Mutational analysis of a minibinder against a DUF1858 domain-containing protein

The target was a DUF1858 domain-containing protein from Thermotogota.

Target sequence: MRKVIEKIREDTTLKEIMEAHERLERALRKYGFDTCCAKMESLKDACKKKGLDVEKVLEDLNRIVEEINEEERIIREIESQFL

Starting binder sequence: SKEKFLELLEILAKKFKKLEKTDDSDERIELLYEISDILERIIDALPFDEKEATEIKAMLRAIKEENIREVYNIIAEQIKKQ

Predicted complex (target, then binder):
């Protein structure tokens, strides 16, 4: 059903991040990244263009990844019990 | 099990606490979607009758904070009965 989301790296493309989960897409849009026309761009390059610290952006995005994965783990355990 | 439901209730409570601290409307709507999605996914794992489950799911569709809080309370009460 839902895949475990892999840790985001600085070479991960905006496309990969936004397609992993809607929460990640919204986080990219909050930073002002161009998810429409420049989505093949790496996170590192997108951060450089915006003057953002890639390490801080990575920390924020990966905190979201951890939250999504933990929530999904618990929900899947609940779902498996009633199947 | 009841333990996993209680873990999930704790996660939901943290999201409600975050919602209380959040002023940005887009972030508030995102939190409400997160909470609603979790609540909707577990309704069928709880011993609600068909009428109750239908009513609860209908309340979640509008993504309104009042409705989502009420559904959380209904679900939390059901879990505690176990």
């Amino acid at each position: 059903m839902r895949k475990v989301i892999e840790k985001i790296r600085e070479d991960t493309t905006l496309k990969e991040i936004m397609e992993a989960h809607e929460r990640l897409e919204r986080a990219l849009r909050k930073y002002g990244f161009d998810t429409c026309c420049a989505k093949m761009e790496s996170l590192k390059d997108a951060c450089k263009k915006k003057g953002l610290d890639v390490e801080k952006v990575l920390e924020d995005l990966n905190r979201i990844v951890e939250e999504i994965n933990e929530e999904e783990r618990i929900i899947r355990e609940i779902e498996s019990q009633f199947l | 099990s009841k333990e996993k439901f209680l873990e999930l209730l704790e996660i939901l409570a943290k999201k409600f606490k975050k919602l209380e601290k959040t002023d940005d409307s887009d972030e508030r709507i995102e939190l409400l979607y997160e909470i609603s999605d979790i609540l909707e996914r577990i309704i069928d794992a709880l011993p609600f009758d068909e009428k109750e489950a239908t009513e609860i799911k209908a309340m979640l569709r509008a993504i309104k904070e009042e409705n989502i809080r009420e559904v959380y309370n209904i679900i939390a009460e059901q879990i505690k009965k176990q």

All structures and binding effects described here were computed from models of the complex rather than measured.

In round 1, the binder mutations S1Q+F5R+K15Q+R41Y made predicted binding much weaker. In the starting binder, Phe5 lay against target Ile78, Lys15 formed a salt bridge with target Glu71, and Arg41 paired with target Glu72 and Glu79. The variant could not be placed reliably on the target. Adding charge at a hydrophobic contact and removing it opposite the glutamates were both plausible causes.

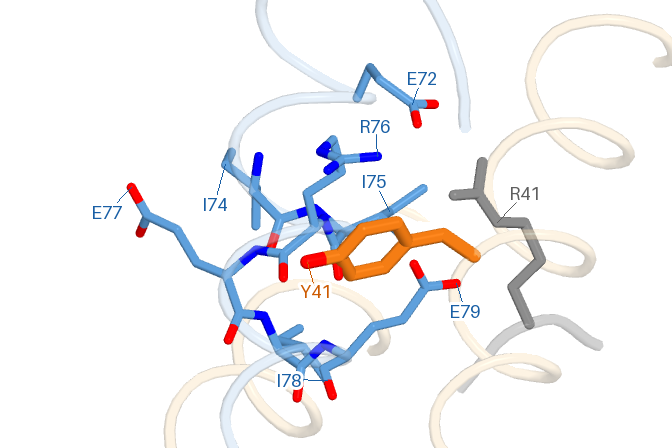
R41Y with the variant overlaid on the earlier pose, showing the old side chain in gray, the new one in orange and target residues, including Glu72, Ile75 and Glu79, in blue. The close-ups each come from a single predicted structure, whose polar contacts are dashed; a bond that most other predictions lack is treated as absent in the text.

Round 2 tested E7F+E30D+E34D+R41Y, and predicted binding was again much weaker. Binder Glu30, Glu34 and Arg41, all on helix 2, had formed salt bridges, the two glutamates with target Arg26 and Arg23, respectively. Shortening both acids while removing the arginine may have undone this network, but the modelled complex was too uncertain to tell.

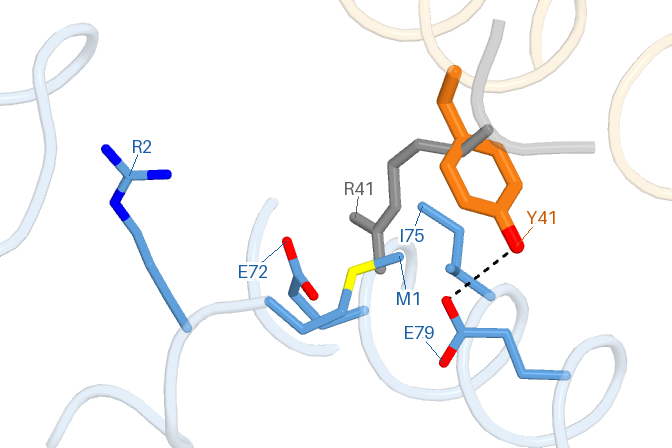
R41Y with target Arg2, Glu72, Ile75 and Glu79.

E7R, in round 3, left predicted binding about the same. On binder helix 1, Glu7 had sat near the like-charged target Glu70, whereas Arg7 formed a salt bridge with it and touched target Ile74. These apparently favorable contacts brought no clear benefit, and the starting design remained the parent sequence.

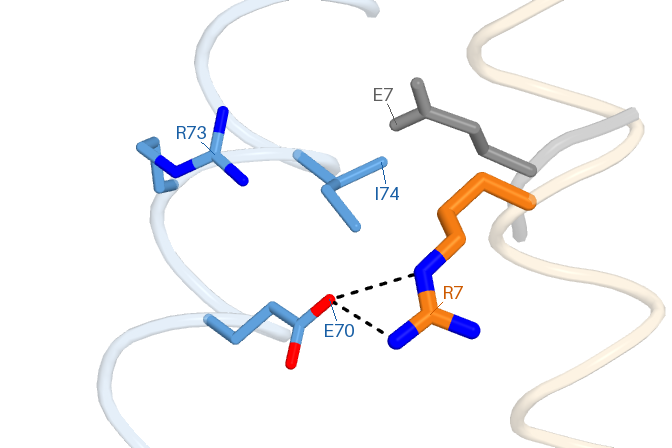
E7R with target Glu70, Arg73 and Ile74.

Round 4 combined I11G+E34D and gave much weaker predicted binding, with no dependable placement of the binder. Its Ile11 had rested against target Glu71, and its Glu34 had paired with target Arg23. Glycine removes side-chain packing and tends to destabilize helices, while aspartate has less reach than glutamate, so either could have contributed.

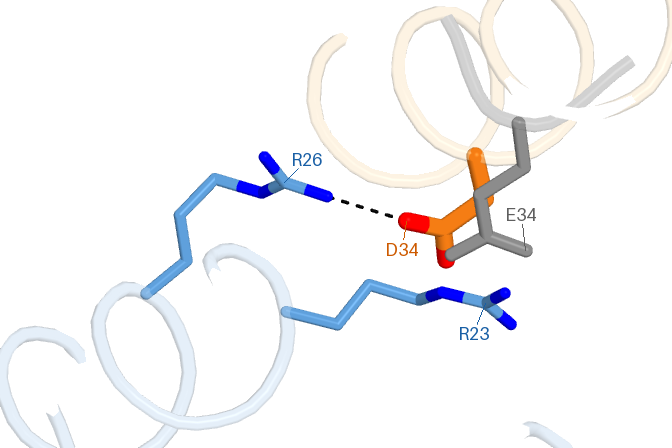
E34D with target Arg23 and Arg26.

In round 5, K15H alone made predicted binding much weaker. Lys15, on binder helix 1, had formed a salt bridge with target Glu71 despite lying near target Arg23. With histidine, which is shorter and mostly uncharged at neutral pH, no well-defined complex emerged. This suggested that the salt bridge mattered more than any repulsion from the arginine.

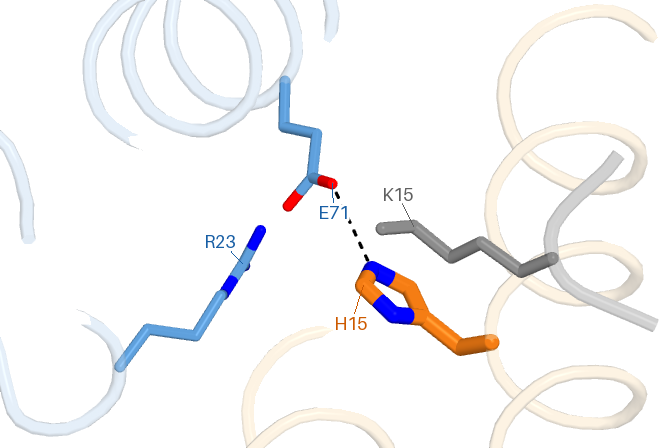
K15H with target Arg23 and Glu71.

Round 6 introduced E30L, and predicted binding became stronger. Binder Glu30 had paired with target Arg26; Leu30 instead lay against target Glu22 and Arg23, while Asp24 in a binder loop took over the salt bridge. Leucine probably added packing along the aliphatic parts of these charged side chains without leaving target Arg26 unpaired. This variant became the parent sequence.

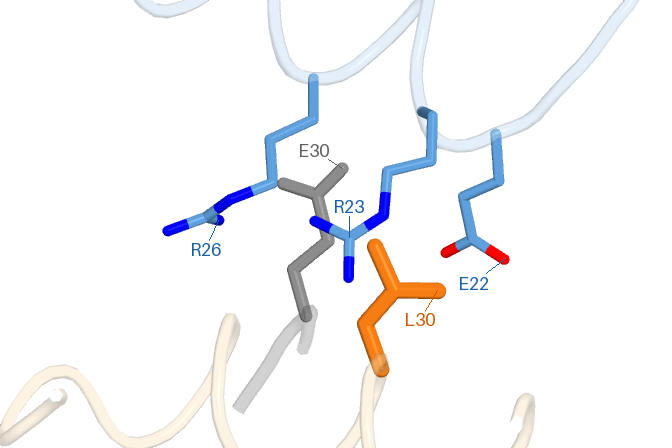
E30L with target Glu22, Arg23 and Arg26.

With F5Y+L8K+L31Q+A45Y in round 7, predicted binding was much weaker, and the binder's position was unresolved. In the parent sequence, Leu8 had contacted target Ile74, Ile75 and Ile78, and Phe5 had also met target Ile78, whereas binder Leu31 and Ala45 made only marginal contact. A lysine facing the isoleucines was a likely liability, although its effect was not isolated.

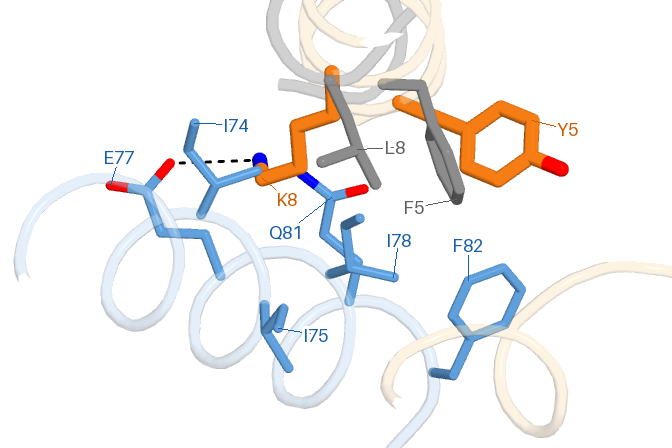
L8K and F5Y with target Ile74, Ile75, Ile78 and Phe82.

In round 8, S1N+K15Y+I38L+E66G also gave much weaker predicted binding. Binder Tyr15 touched target Glu71 but replaced the salt bridge with a hydrogen bond, and binder Leu38 only grazed target Glu71 and Ile75, where isoleucine had packed. Binder Asn1 kept a backbone hydrogen bond to target Gln81, and position 66 made no consistent contact. The lost charge at position 15 was a plausible cause, as in round 5, though the bridge from binder Asp24 to target Arg26 also disappeared.

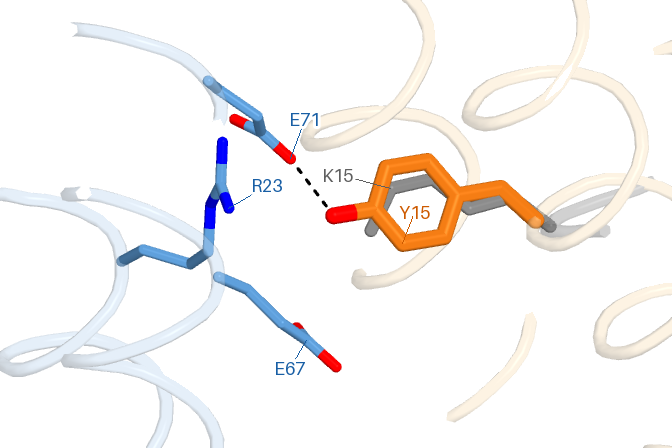
K15Y with target Arg23, Glu67 and Glu71, with the old binder overlaid on the new pose.

Round 9 tested D24E+D26F+E27D+E34K, for which predicted binding was much weaker. Binder Asp24, Glu27 and Glu34 had together supplied salt bridges to target Arg23 and Arg26, and binder Asp26 had brushed the latter. No reliable arrangement was obtained for the variant. Removing one acid and reversing the charge of another probably made this surface a poor match for the arginines.

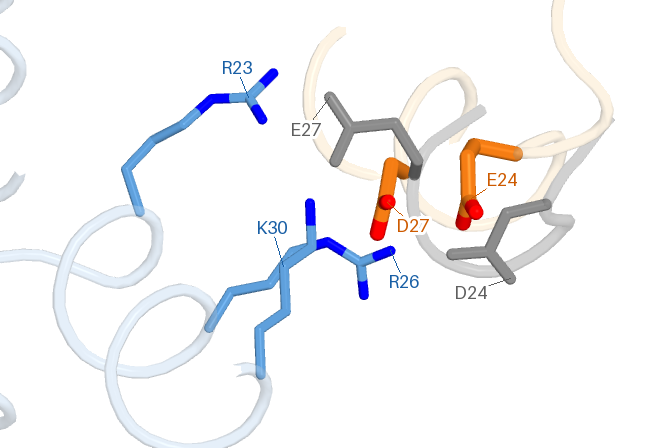
E27D and D24E with target Arg23, Arg26 and Lys30, with the variant overlaid on the earlier pose.

S1N+K4P+L30D+Y33M produced stronger predicted binding in round 10. Binder Asp30 exchanged the leucine's packing for salt bridges with target Arg26 and Lys30, while binder Asp24 lost its bridge. Binder Pro4 gave up the lysine's salt bridge with target Glu77 but still lay against that residue and target Ile78; proline is often tolerated in the first turn of a helix. Binder Asn1 retained the backbone hydrogen bond to target Gln81, binder Glu7 gained contact with target Ile74, and binder Met33 had no steady partner. The new charge pairs may have helped, but no single mutation could be credited. All four were carried into the new parent sequence.

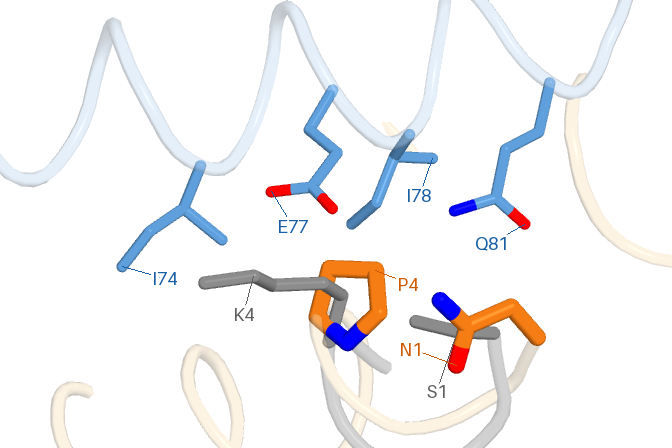
K4P and S1N with target Ile74, Glu77, Ile78 and Gln81.

In round 11, E7K+L8Q made predicted binding weaker. Binder Glu7 had been paired with target Arg73 in this parent sequence, so lysine turned an attraction into a like-charge approach. Binder Gln8 maintained contact with target Ile74 and Ile75, reached target Ile78 and hydrogen-bonded to the backbone of target Glu71. Even so, a polar amide probably suited this hydrophobic patch less well than leucine.

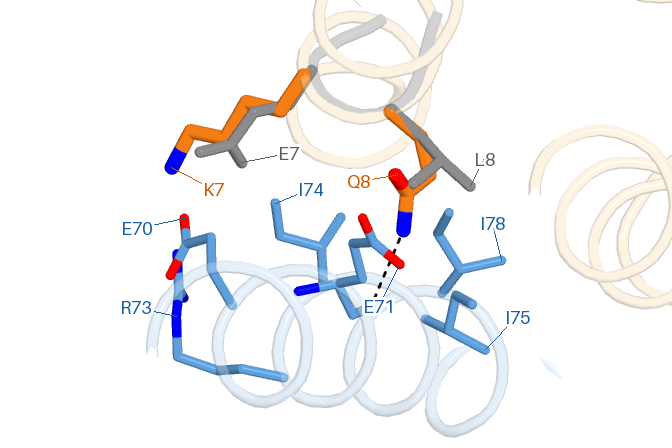
L8Q and E7K with target Glu71, Arg73, Ile74, Ile75 and Ile78.

Round 12 brought in E27D+E34D+R41K+D44I, and predicted binding was much weaker. Binder Asp34 preserved the bridges to target Arg23 and Arg26, and binder Asp27 gained one to target Lys30. However, binder Lys41 paired only with target Glu72, where arginine had also reached target Glu79, and position 44 lost its faint contact with target Phe82. Binder Ile38 and Ile42 came away from target Ile75 and Ile78, respectively. These losses may have outweighed new packing near the target's C-terminus.

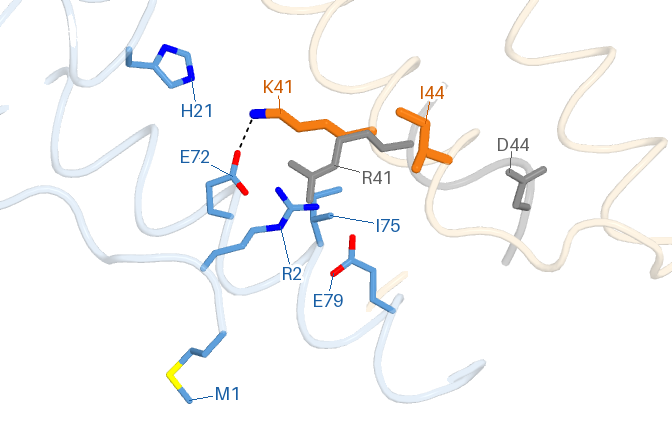
R41K and D44I with target Arg2, Glu72, Ile75 and Glu79.

For P4K+D30E+D37E+I68V in round 13, predicted binding was weaker. Binder Lys4 regained its salt bridge with target Glu77 but approached the positively charged target Arg73, and binder Ile11 lost contact with target Glu71. Binder positions 30 and 37 kept the same neighbors, and position 68 had no steady contact. The changes along helix 1 offered a possible, though unproven, explanation.

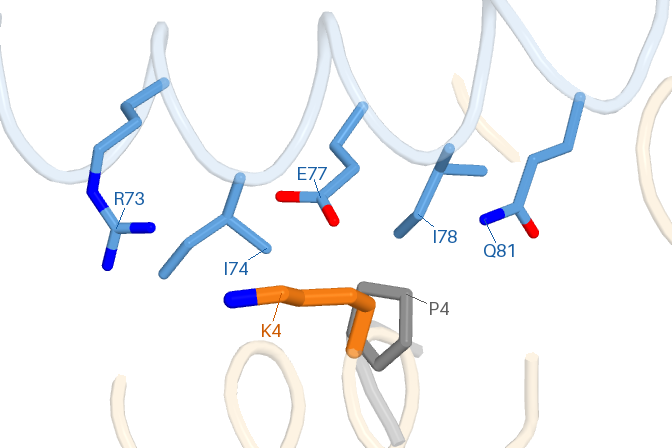
P4K with target Arg73, Glu77 and Ile78.

I11H+R41K led to weaker predicted binding in round 14. Binder His11 added a hydrogen bond to the existing contact with target Glu71, while binder Lys41 again lacked the bridge to target Glu79. The binder shifted, and its Leu8 and Ile38 both lost contact with target Ile75. The added polar interaction apparently did not compensate for the reduced packing and charge pairing.

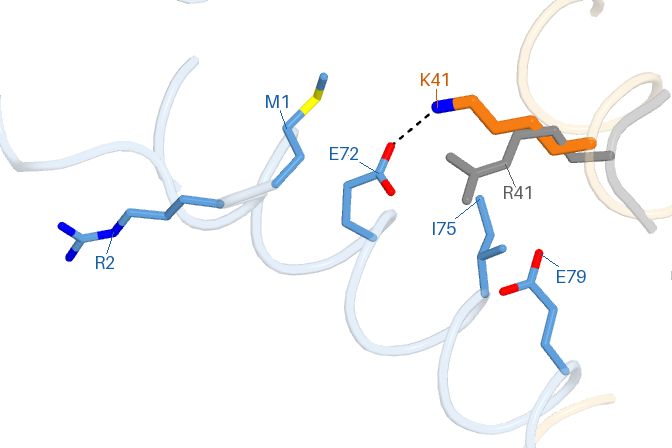
R41K with target Arg2, Glu72, Ile75 and Glu79.

In round 15, K15H+N67P made predicted binding much weaker. Binder His15 formed a hydrogen bond with target Glu71 in place of the salt bridge. Binder Ile38 also lost contact with that glutamate, and binder Asp30 lost its bridge to target Lys30. Pro67 had no consistent target contact and might have disturbed binder helix 4, but K15H alone had sufficed for a large loss in round 5.

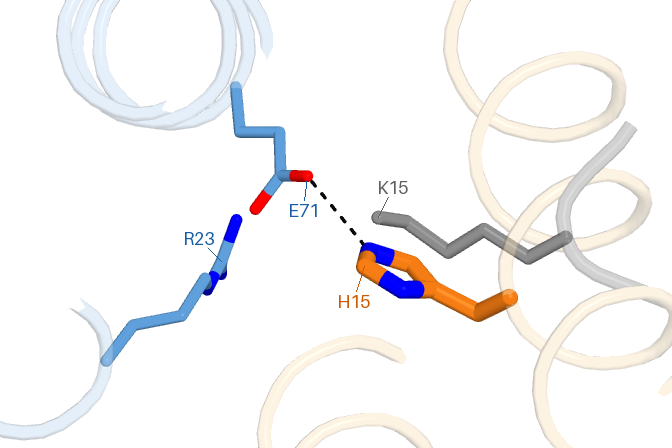
K15H shown beside target Arg23 and Glu71.

Round 16 tested P4N+A45M and yielded weaker predicted binding. Like proline, binder Asn4 touched target Glu77 and Ile78. In the loop after binder helix 2, Met45 extended the alanine's contact with target Phe82 to target Ile78 and Glu79. Meanwhile, binder Ile38, Arg41 and Ile42 lost their respective contacts with target Ile75, Glu79 and Ile78, so the larger side chain may have gained ground at its neighbors' expense.

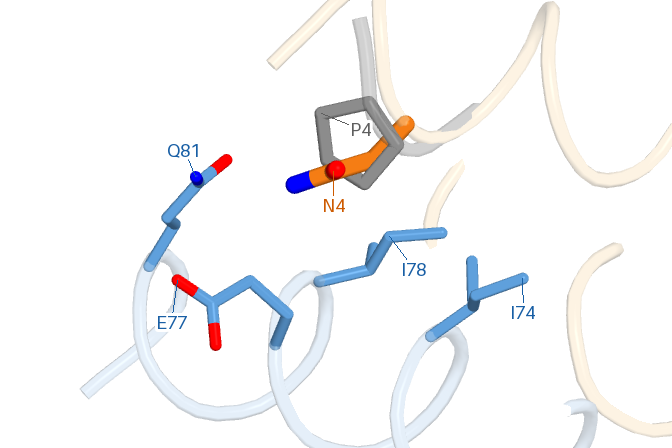
P4N with target Ile74, Glu77, Ile78 and Gln81.

With N1F+P4Y+L8I+K15D in round 17, predicted binding was much weaker. Binder Phe1 traded the hydrogen bond to target Gln81 for packing against target Phe82, while binder Tyr4 and Ile8 retained their predecessors' contacts, the tyrosine also reaching target Gln81. Binder Asp15 placed a negative charge beside target Glu71. This reversal was the likeliest cause, consistent with the other replacements of Lys15.

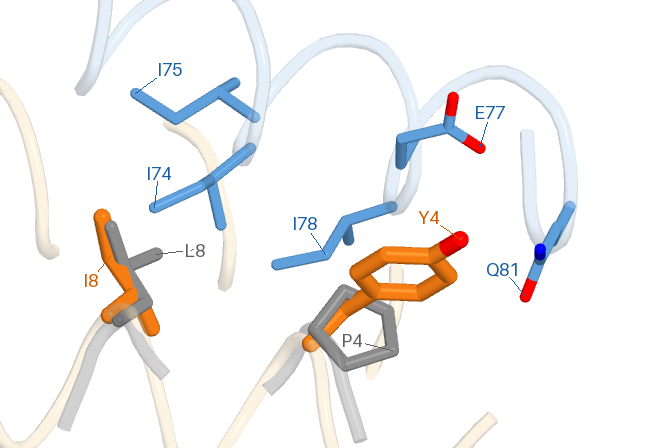
P4Y and L8I with target Ile74, Ile75, Glu77, Ile78 and Gln81.

In round 18, I38L+A45Y made predicted binding stronger. Binder Tyr45 lay against target Ile78, Glu79 and Phe82, where alanine had reached only the phenylalanine. Binder Leu38 kept contact with target Glu71 but not Ile75, and binder Ile11 gained contact with target Ile74. As in round 16, binder Arg41 and Ile42 lost their contacts with target Glu79 and Ile78. An aromatic ring may have covered this patch better than methionine, but the two had the same partners, so the contacts did not fully explain the difference. Neither mutation was tested alone, and each had appeared in a variant with much weaker predicted binding. Both were kept.

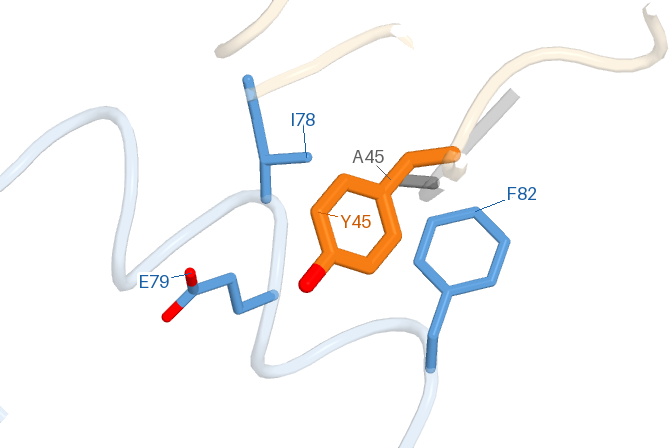
A45Y with target Ile78, Glu79 and Phe82.

The round 18 variant was the best design overall. It differed from the start by S1N+K4P+E30D+Y33M+I38L+A45Y, its predicted binding was much stronger than that of the start, and its interface was modelled with confidence.

Final binder sequence: NKEPFLELLEILAKKFKKLEKTDDSDERIDLLMEISDLLERIIDYLPFDEKEATEIKAMLRAIKEENIREVYNIIAEQIKKQ

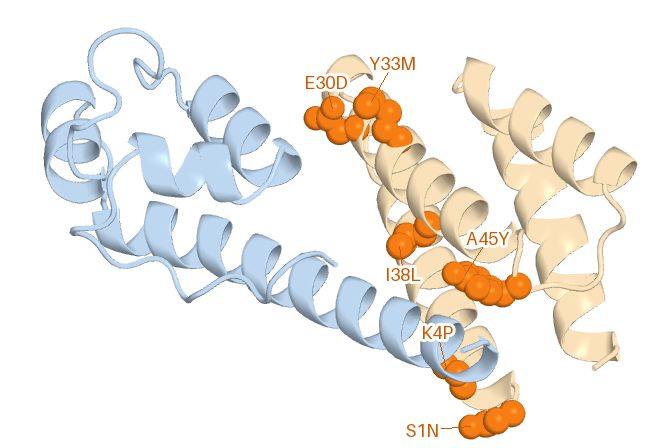
The whole final complex, with the target in pale blue, the binder in pale orange and the side chains that differ from the start as orange spheres.

Overall, the predictions favored a binder that covered the target's hydrophobic stripe of Ile74, Ile75, Ile78 and Phe82 and matched the charges around it. Nonpolar Pro4, Phe5, Leu8 and Ile11 supplied the packing from binder helix 1. Binder Leu38 and the aromatic Tyr45 were favored as a pair, meeting target Glu71 and the end of the stripe, respectively.

The clearest charge preference was for binder Lys15 opposite target Glu71, since every variant that replaced it had much weaker predicted binding, even when a hydrogen bond remained. The predictions also favored keeping binder Glu34 opposite target Arg23 and binder Arg41 opposite target Glu72, although that evidence came only from combined mutations. Binder position 30 accepted either leucine for packing or, in the best design, aspartate paired with target Arg26 and Lys30. The changes the predictions argued against were neutral or acidic residues at binder position 15 and, less certainly, polar or charged residues at 8, glycine or histidine at 11, a shorter or oppositely charged side chain at 34, and lysine or tyrosine at 41.